The starting design was an antibody Fv directed at a DUF3572 domain-containing protein from Minwuia sp. The structures and binding effects described here were predicted from computer-generated interfaces, not measured.

Target sequence: MRDERPTIMALNAVQHIAADEHLLSAFVQQAGVTPAEVRDRIMEPEFQAGVMDFIMGDEQLALDFCAAFGHPPESLKAVRRALPGAGTEYY

Starting design, numbered sequentially along each chain: VH: EVQLVESGGGVVQPGGSLRLSCAVSGFSVSSYGTHWVRQAPGKGLDWVSLITGKSGNTYYADSVKGRFTISRDSSKNSLYLQMNSLRTEDTALYYCAKSTSVEELEMLQRFDIWGQGTMVTVSS VL: DIQMTQSPSSLSASVGDRVTITCRASQSVSYELNWYQQKPGKAPKLLIYVTRLLQSGVPSRFSGSGSGTDFTLTISSLQPEDFATYYCQQSRDLPLTFGPGTKVDIK

Modelled complex:
Amino acid sequence: MRDERPTIMALNAVQHIAADEHLLSAFVQQAGVTPAEVRDRIMEPEFQAGVMDFIMGDEQLALDFCAAFGHPPESLKAVRRALPGAGTEYY
Amino acid sequence: EVQLVESGGGVVQPGGSLRLSCAVSGFSVSSYGTHWVRQAPGKGLDWVSLITGKSGNTYYADSVKGRFTISRDSSKNSLYLQMNSLRTEDTALYYCAKSTSVEELEMLQRFDIWGQGTMVTVSS
Amino acid sequence: DIQMTQSPSSLSASVGDRVTITCRASQSVSYELNWYQQKPGKAPKLLIYVTRLLQSGVPSRFSGSGSGTDFTLTISSLQPEDFATYYCQQSRDLPLTFGPGTKVDIK
């Protein structure tokens, strides 16, 4: 059975980002993408990792996201470790 | 609790007009896209119209363009569908439905919450 | 416009059977394909979104697969409450379009 938790969280994260004009601008600028590229790439694990890195890069953003979507804040690290490029300190 | 309640359906003649309402609770009509979807008796689902959350941009199925107007009133948290020049093929149960999609990305739209519908019958 | 088709148009099956419903889009919709369940006299209910993700509260006997133009909804062990009509819907392009539906009757 495939673990869909990382994909679901990344989709919810994009929804959270897109609902806030300032977050969306920051994400687009950081990721160097257009909305169409987000749409075409969100199902790619590498892209999902980038979305989660954006969310987790700001503690208050991460907490706000978790509250808005009912995700336990402690689950963010587990989800990130399940995605590509988690870094050597995560292994 | 998220809820959508449609009203304003009825029986009208071809060429007539009718205004449907959708009362929304549990989310803001200015935060999420809201759609009208219809279902003719014994038939499938037919998308009618969208108003986006933030900008309030409107979109219509070709079959209703120029005749139907979707609008909202944020102060009443309500959605409307003004239907003019009605035709017999507009006869259907009209649902309003919440989209999960946000405006700027327009991606992965899905109807996570539906009302129970209001019946519109167009007959001579 | 993206036309959606479904197969079969109807089926009868026994409780416990594995049921498979297919959906085809006239052009690629990538993974932007949703499934809805509708019982007589009720509004549609979202089952599956983005081809394969279960909506909250949907039993794990429901699953979805596919990409591009060809998609499948599977019920691994049919239950009495699964008697309904099932619709696929693409969300790639406006106008949003639904399949014609598959009616599932309990034998």

The heavy-chain CDR-H3 loop lay on a largely hydrophobic, helical surface. Its V102, E104 and L105 covered target A18, A19, L24 and P35, while M107 touched target V14, V38, R39 and I42, and L108 met target L11. Heavy-chain K54 hydrogen-bonded to the backbone of target A19.

Light-chain E32, R52 and R92 formed salt bridges with target R39, E4 and D40, respectively, and the backbones of light-chain S91 and R92 hydrogen-bonded to target R39. Light-chain Y31 and V50 rested on target M43, and light-chain L53 on target E4 and I8. Each candidate was built on, and compared with, the best design so far, called the template.

## Candidate 1

Heavy-chain V102Q, E104N, E106D and M107D were together predicted to be harmful. Q102 lost target A18, N104 lost target L24, and D107 kept only target R39 of the methionine's partners. A short, charged aspartate is probably a poor cover for that hydrophobic patch, although no edit was isolated.

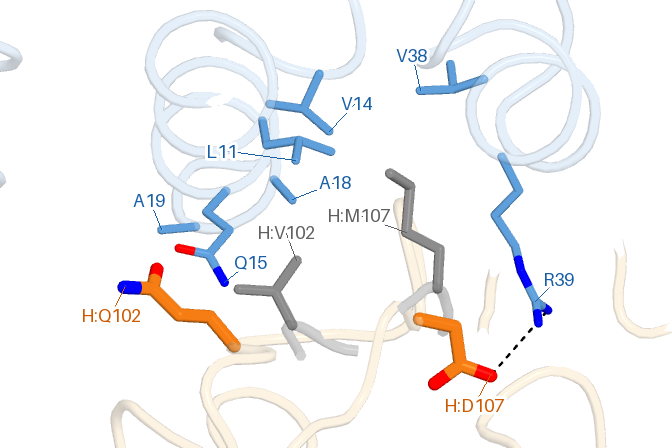
Heavy-chain M107D and V102Q near target V14, A18, A19, V38 and R39, with old side chains gray, new ones orange and target residues blue. In every panel, a dashed line is a polar contact in that particular model; the description keeps to bonds found in a majority of the models.

## Candidate 2

Heavy-chain S101A and L105F were predicted to be harmless but no improvement. F105 added target V14, L24 and V38 to the leucine's contacts, and position 101 stayed off the target. The hydrophobic patch evidently had room for a ring, but the wider contact did not displace the template.

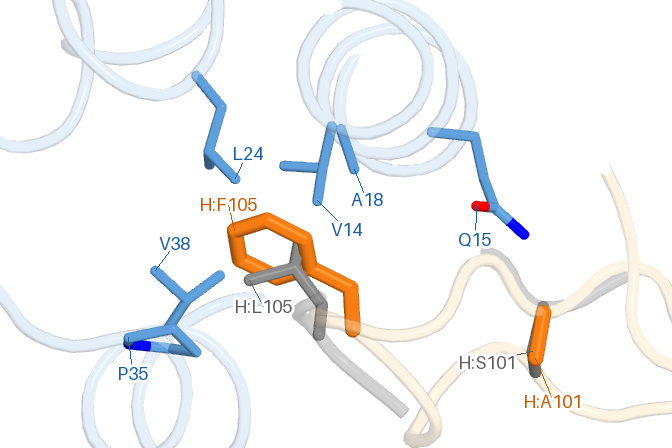
Heavy-chain L105F and S101A with target V14, A18, L24, P35 and V38.

## Candidate 3

Heavy-chain E106W with light-chain E32Y was expected to reduce affinity. Y32 touched target I42 and hydrogen-bonded to the backbone of target R39, but gave up the salt bridge, while W106 only grazed that arginine. Light-chain S91 also lost its hydrogen bond. The new contacts apparently could not replace the polar network around target R39.

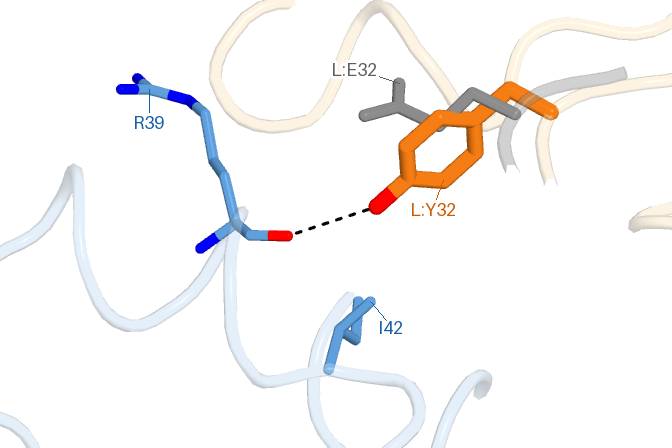
Light-chain E32Y beside target R39 and I42.

## Candidate 4

Heavy-chain L105I and E106T, combined with light-chain Y49F and L53T, were computed to be strongly unfavorable. No reliable pose emerged, so the cause remained unclear. Both leucines had contacted the target, and the smaller, polar T53 may have suited target I8 poorly.

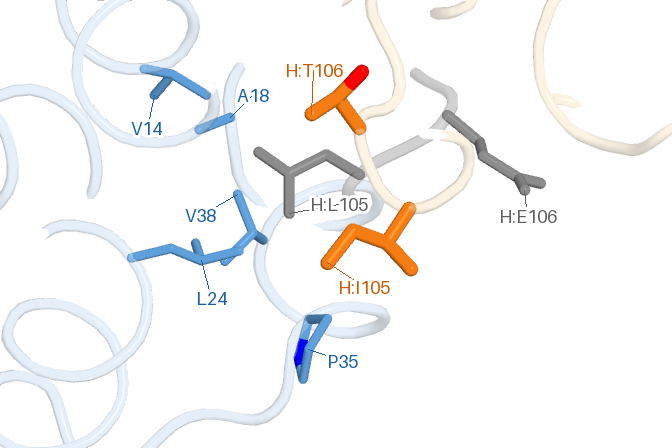
Heavy-chain L105I and E106T with target A18, L24, P35 and V38.

## Candidate 5

With heavy-chain S101Q and L105F, the modelled interaction was essentially unchanged. F105 kept target A18 and P35 and added L24, whereas Q101 made no lasting contact. Phenylalanine was again tolerated without benefit, and the starting design remained the template.

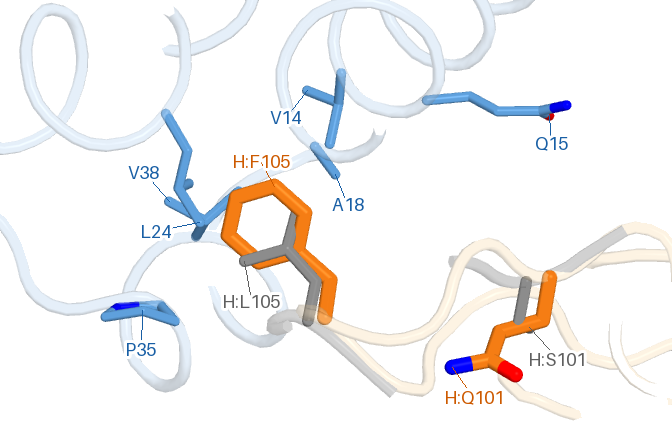
Heavy-chain L105F and S101Q with target A18, L24 and P35.

## Candidate 6

Heavy-chain S28P, V29I and E106G, together with light-chain S30L, were predicted to stabilize the complex. E106 had only brushed target R39, whereas the G106 backbone hydrogen-bonded to it, perhaps because glycine let the loop approach more closely. Light-chain L30 gained contact with target D40. Heavy-chain P28 and I29 stayed off the target, and V102 lost target A19. The edits' separate contributions were unresolved, and all four entered the template.

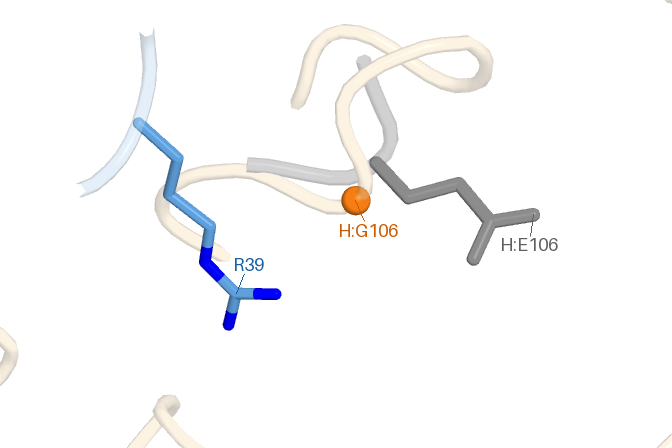
Heavy-chain E106G beside target R39.

## Candidate 7

Heavy-chain L105I and light-chain V50D were computed to be roughly neutral and were not retained. I105 lost target A18 and P35, light-chain D50 only skimmed target L11 and M43, and heavy-chain V102 and E104 also lost contacts. The thinner interface did not explain the neutral result.

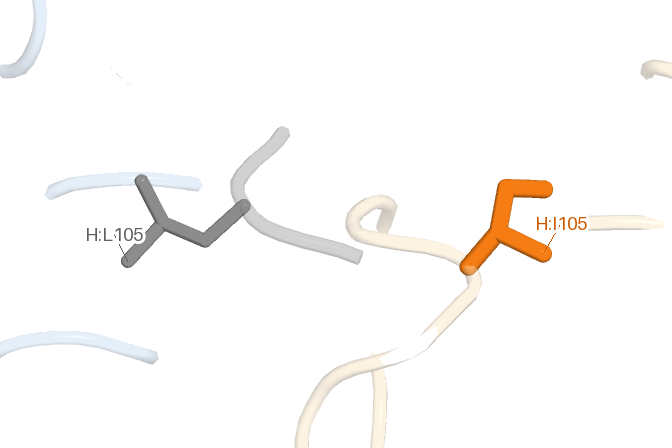
Heavy-chain L105I, with the old binder laid onto the new pose and no target residue close enough to draw.

## Candidate 8

Heavy-chain G106T plus light-chain R52L, L53V and R92I was predicted to destabilize the complex severely. The candidate had no dependable pose. It removed the arginines paired with target E4 and D40, replaced the glycine next to target R39 and shortened the leucine on target I8; any of these could have contributed.

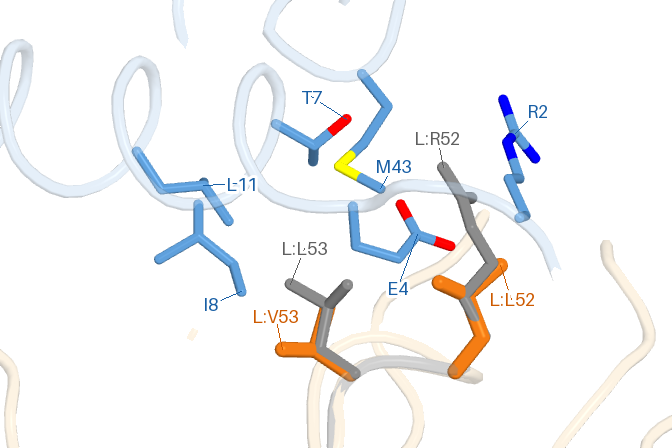
Light-chain R52L and L53V, laid onto the earlier pose, near target R2, E4, T7 and I8.

## Candidate 9

The modelled interaction got weaker with heavy-chain Y32S and L108P and light-chain V50A and R52Y. Y52 spread over target E4, T7, I8 and L11 but could not form the salt bridge. Light-chain A50 lost target M43, and both heavy-chain edits removed marginal contacts. The pose shifted, with heavy-chain V102 and E104 losing contacts while L105 and M107 gained some. The added packing seemingly did not offset the losses.

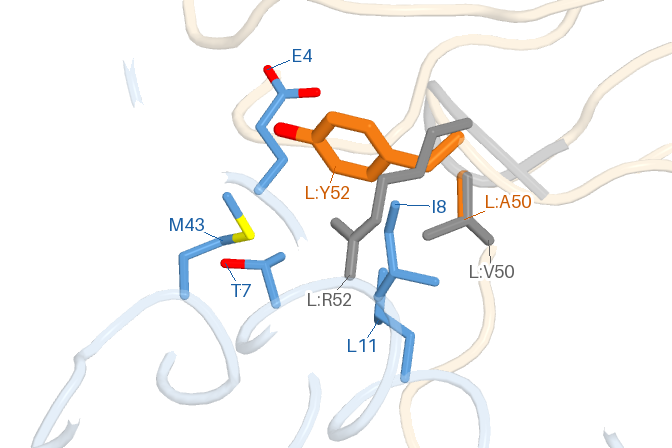
Light-chain R52Y and V50A near target E4, I8, L11 and M43, with the old binder laid onto the new pose.

## Candidate 10

Heavy-chain L105D and M107Y with light-chain L30K and Y31I were expected to reduce affinity sharply. No pose could be assigned with confidence. Plausible causes included a charge at the hydrophobic patch around target A18 and P35, and loss of the tyrosine that hydrogen-bonded to the backbone of target R39.

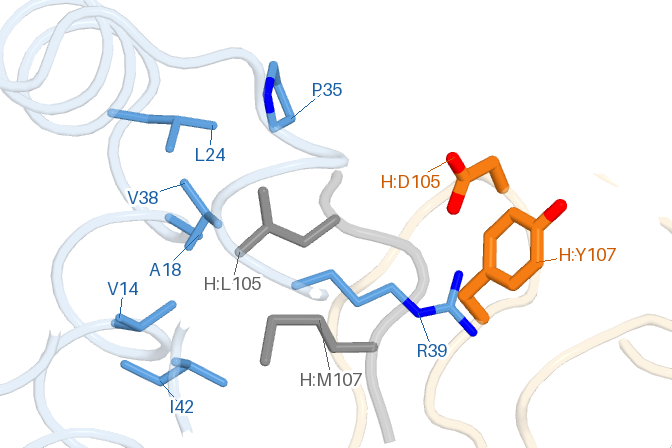
Heavy-chain M107Y and L105D, laid onto the earlier pose, near target A18, P35, R39 and I42.

## Candidate 11

Pairing the heavy-chain reversion I29V with light-chain R92Y was predicted to be harmful. Y92 kept the backbone hydrogen bond to target R39 and packed against it, but the salt bridge to target D40 vanished. Heavy-chain V102 and E104 also lost contacts. Because position 29 touched the target in neither form, the lost charge pair was the likelier cause, despite the arginine's closeness to the like-charged target R39.

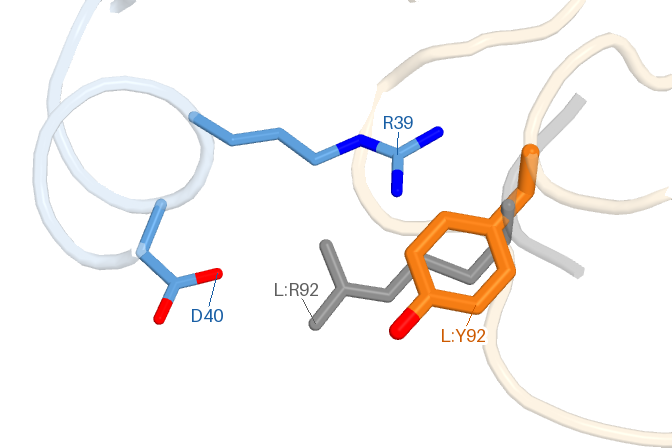
Light-chain R92Y beside target R39 and D40.

## Candidate 12

Heavy-chain T100I and L105K with light-chain L30E and R52S were computed to be highly unfavorable. Without a credible pose, the explanation rested on chemistry. K105 brought charge to a hydrophobic site, light-chain E30 may have repelled target D40, and S52 could not form a salt bridge with target E4.

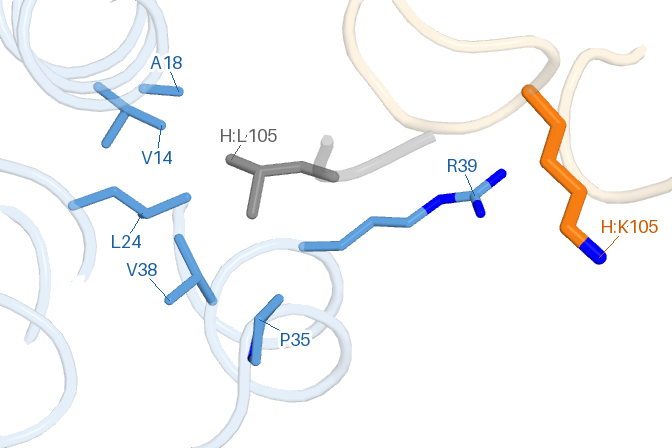
Heavy-chain L105K, laid onto the earlier pose, near target A18, L24, P35 and V38.

## Candidate 13

The modelled interaction got much weaker with heavy-chain L105I and light-chain L53V, S91G and R92K. I105 left target A18 and P35, V53 kept target I8 but lost E4 and T7, and G91 no longer hydrogen-bonded to target R39. K92 kept its backbone bond but, although positive, did not bridge to target D40. Since candidate 7 had tolerated L105I, the light-chain losses probably mattered.

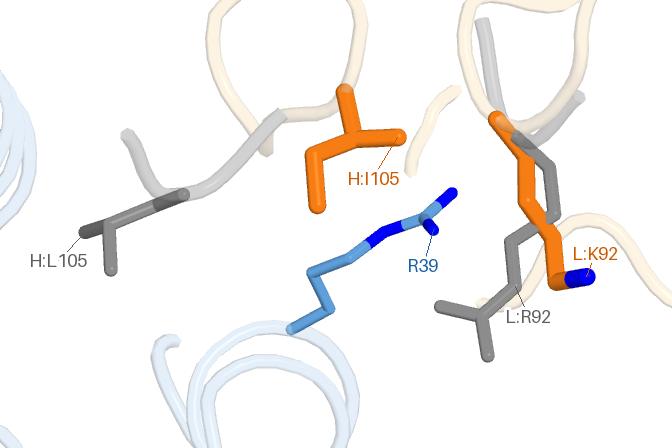
Heavy-chain L105I and light-chain R92K with target R39, the old binder laid onto the new pose.

## Candidate 14

Heavy-chain G106F and light-chain L53R were predicted to be very harmful. The pose became uncertain. A bulky ring may have obstructed the backbone's approach to target R39, or the arginine may have fitted poorly against target T7 and I8, even with the acidic E4 nearby.

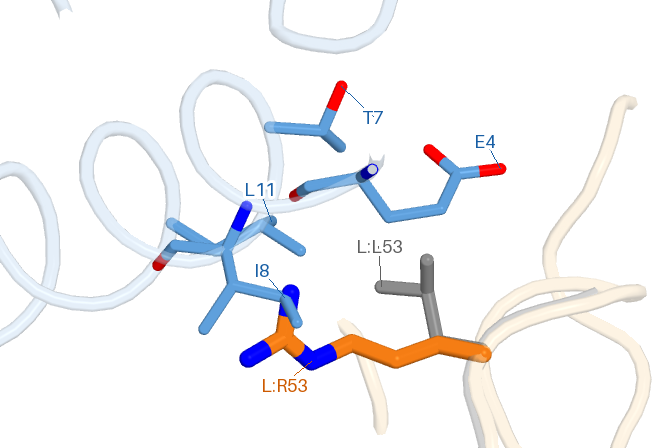
Light-chain L53R, laid onto the earlier pose, near target E4, T7, I8 and L11.

## Candidate 15

Heavy-chain R110Y and light-chain V50Y were expected to enhance affinity. The larger Y50 kept target M43 and reached target L11, while heavy-chain V102 lost target A18. Position 110 made no lasting contact with either side chain. Wider hydrophobic coverage or an indirect effect on CDR-H3 could have accounted for the gain, and both edits joined the template.

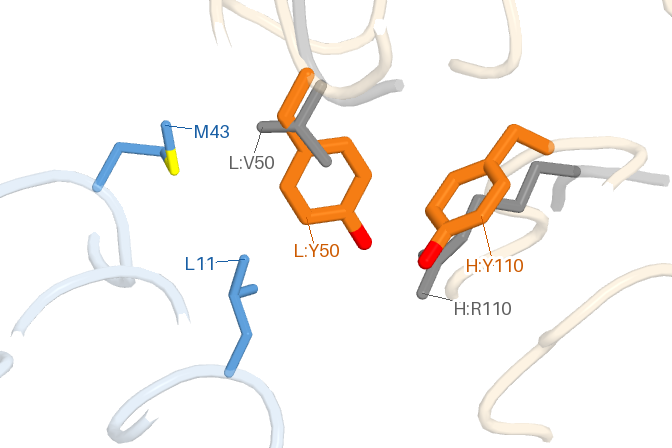
Light-chain V50Y and heavy-chain R110Y with target L11 and M43.

## Candidate 16

Heavy-chain T100I and Q109N with light-chain Y50V and T51A were predicted to be helpful. The larger, nonpolar I100 gained packing against target Q15. Light-chain V50 gave up target L11 but kept M43, suggesting that the tyrosine was dispensable. Heavy-chain N109 and light-chain A51 stayed off the target. No edit was isolated, and all four were kept.

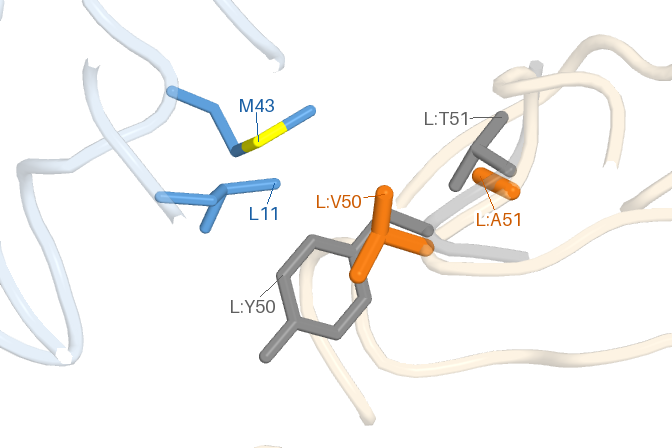
Light-chain Y50V and T51A with target L11 and M43.

## The resulting design and the target's preferences

Candidate 16 was the best design overall, with a confidently modelled interface and predicted binding far stronger than at the start. It carried heavy-chain S28P, V29I, T100I, E106G, Q109N and R110Y, and light-chain S30L and T51A.

Final design: VH: EVQLVESGGGVVQPGGSLRLSCAVSGFPISSYGTHWVRQAPGKGLDWVSLITGKSGNTYYADSVKGRFTISRDSSKNSLYLQMNSLRTEDTALYYCAKSISVEELGMLNYFDIWGQGTMVTVSS VL: DIQMTQSPSSLSASVGDRVTITCRASQSVLYELNWYQQKPGKAPKLLIYVARLLQSGVPSRFSGSGSGTDFTLTISSLQPEDFATYYCQQSRDLPLTFGPGTKVDIK

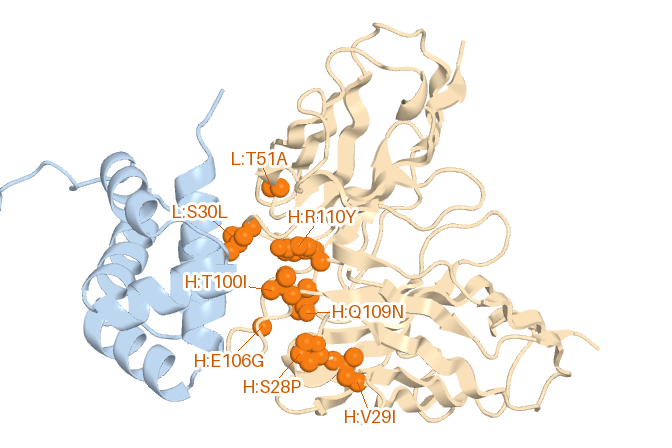
The whole final complex, with the target pale blue, the binder pale orange and side chains that differ from the start as orange spheres.

The predictions favored a polar network around target R39: an acid at light-chain 32, tyrosine at light-chain 31, and backbone hydrogen bonds from light-chain 91 and 92 and a glycine at heavy-chain 106. They also favored arginines at light-chain 52 and 92, opposite target E4 and D40.

Around these anchors, the preferred side chains were nonpolar. These were leucine or phenylalanine at heavy-chain 105 for target A18, L24 and P35, methionine at heavy-chain 107 beside target R39, and isoleucine at heavy-chain 100 for target Q15. Light-chain leucines at 30 and 53 suited target D40 and I8, and valine or tyrosine at light-chain 50 suited target M43.

Although these edits were only tested in combinations, the predictions argued against charge at heavy-chain 105 or 107, bulk at heavy-chain 106, replacing light-chain L53, and giving up any of the salt bridges, even for extra packing.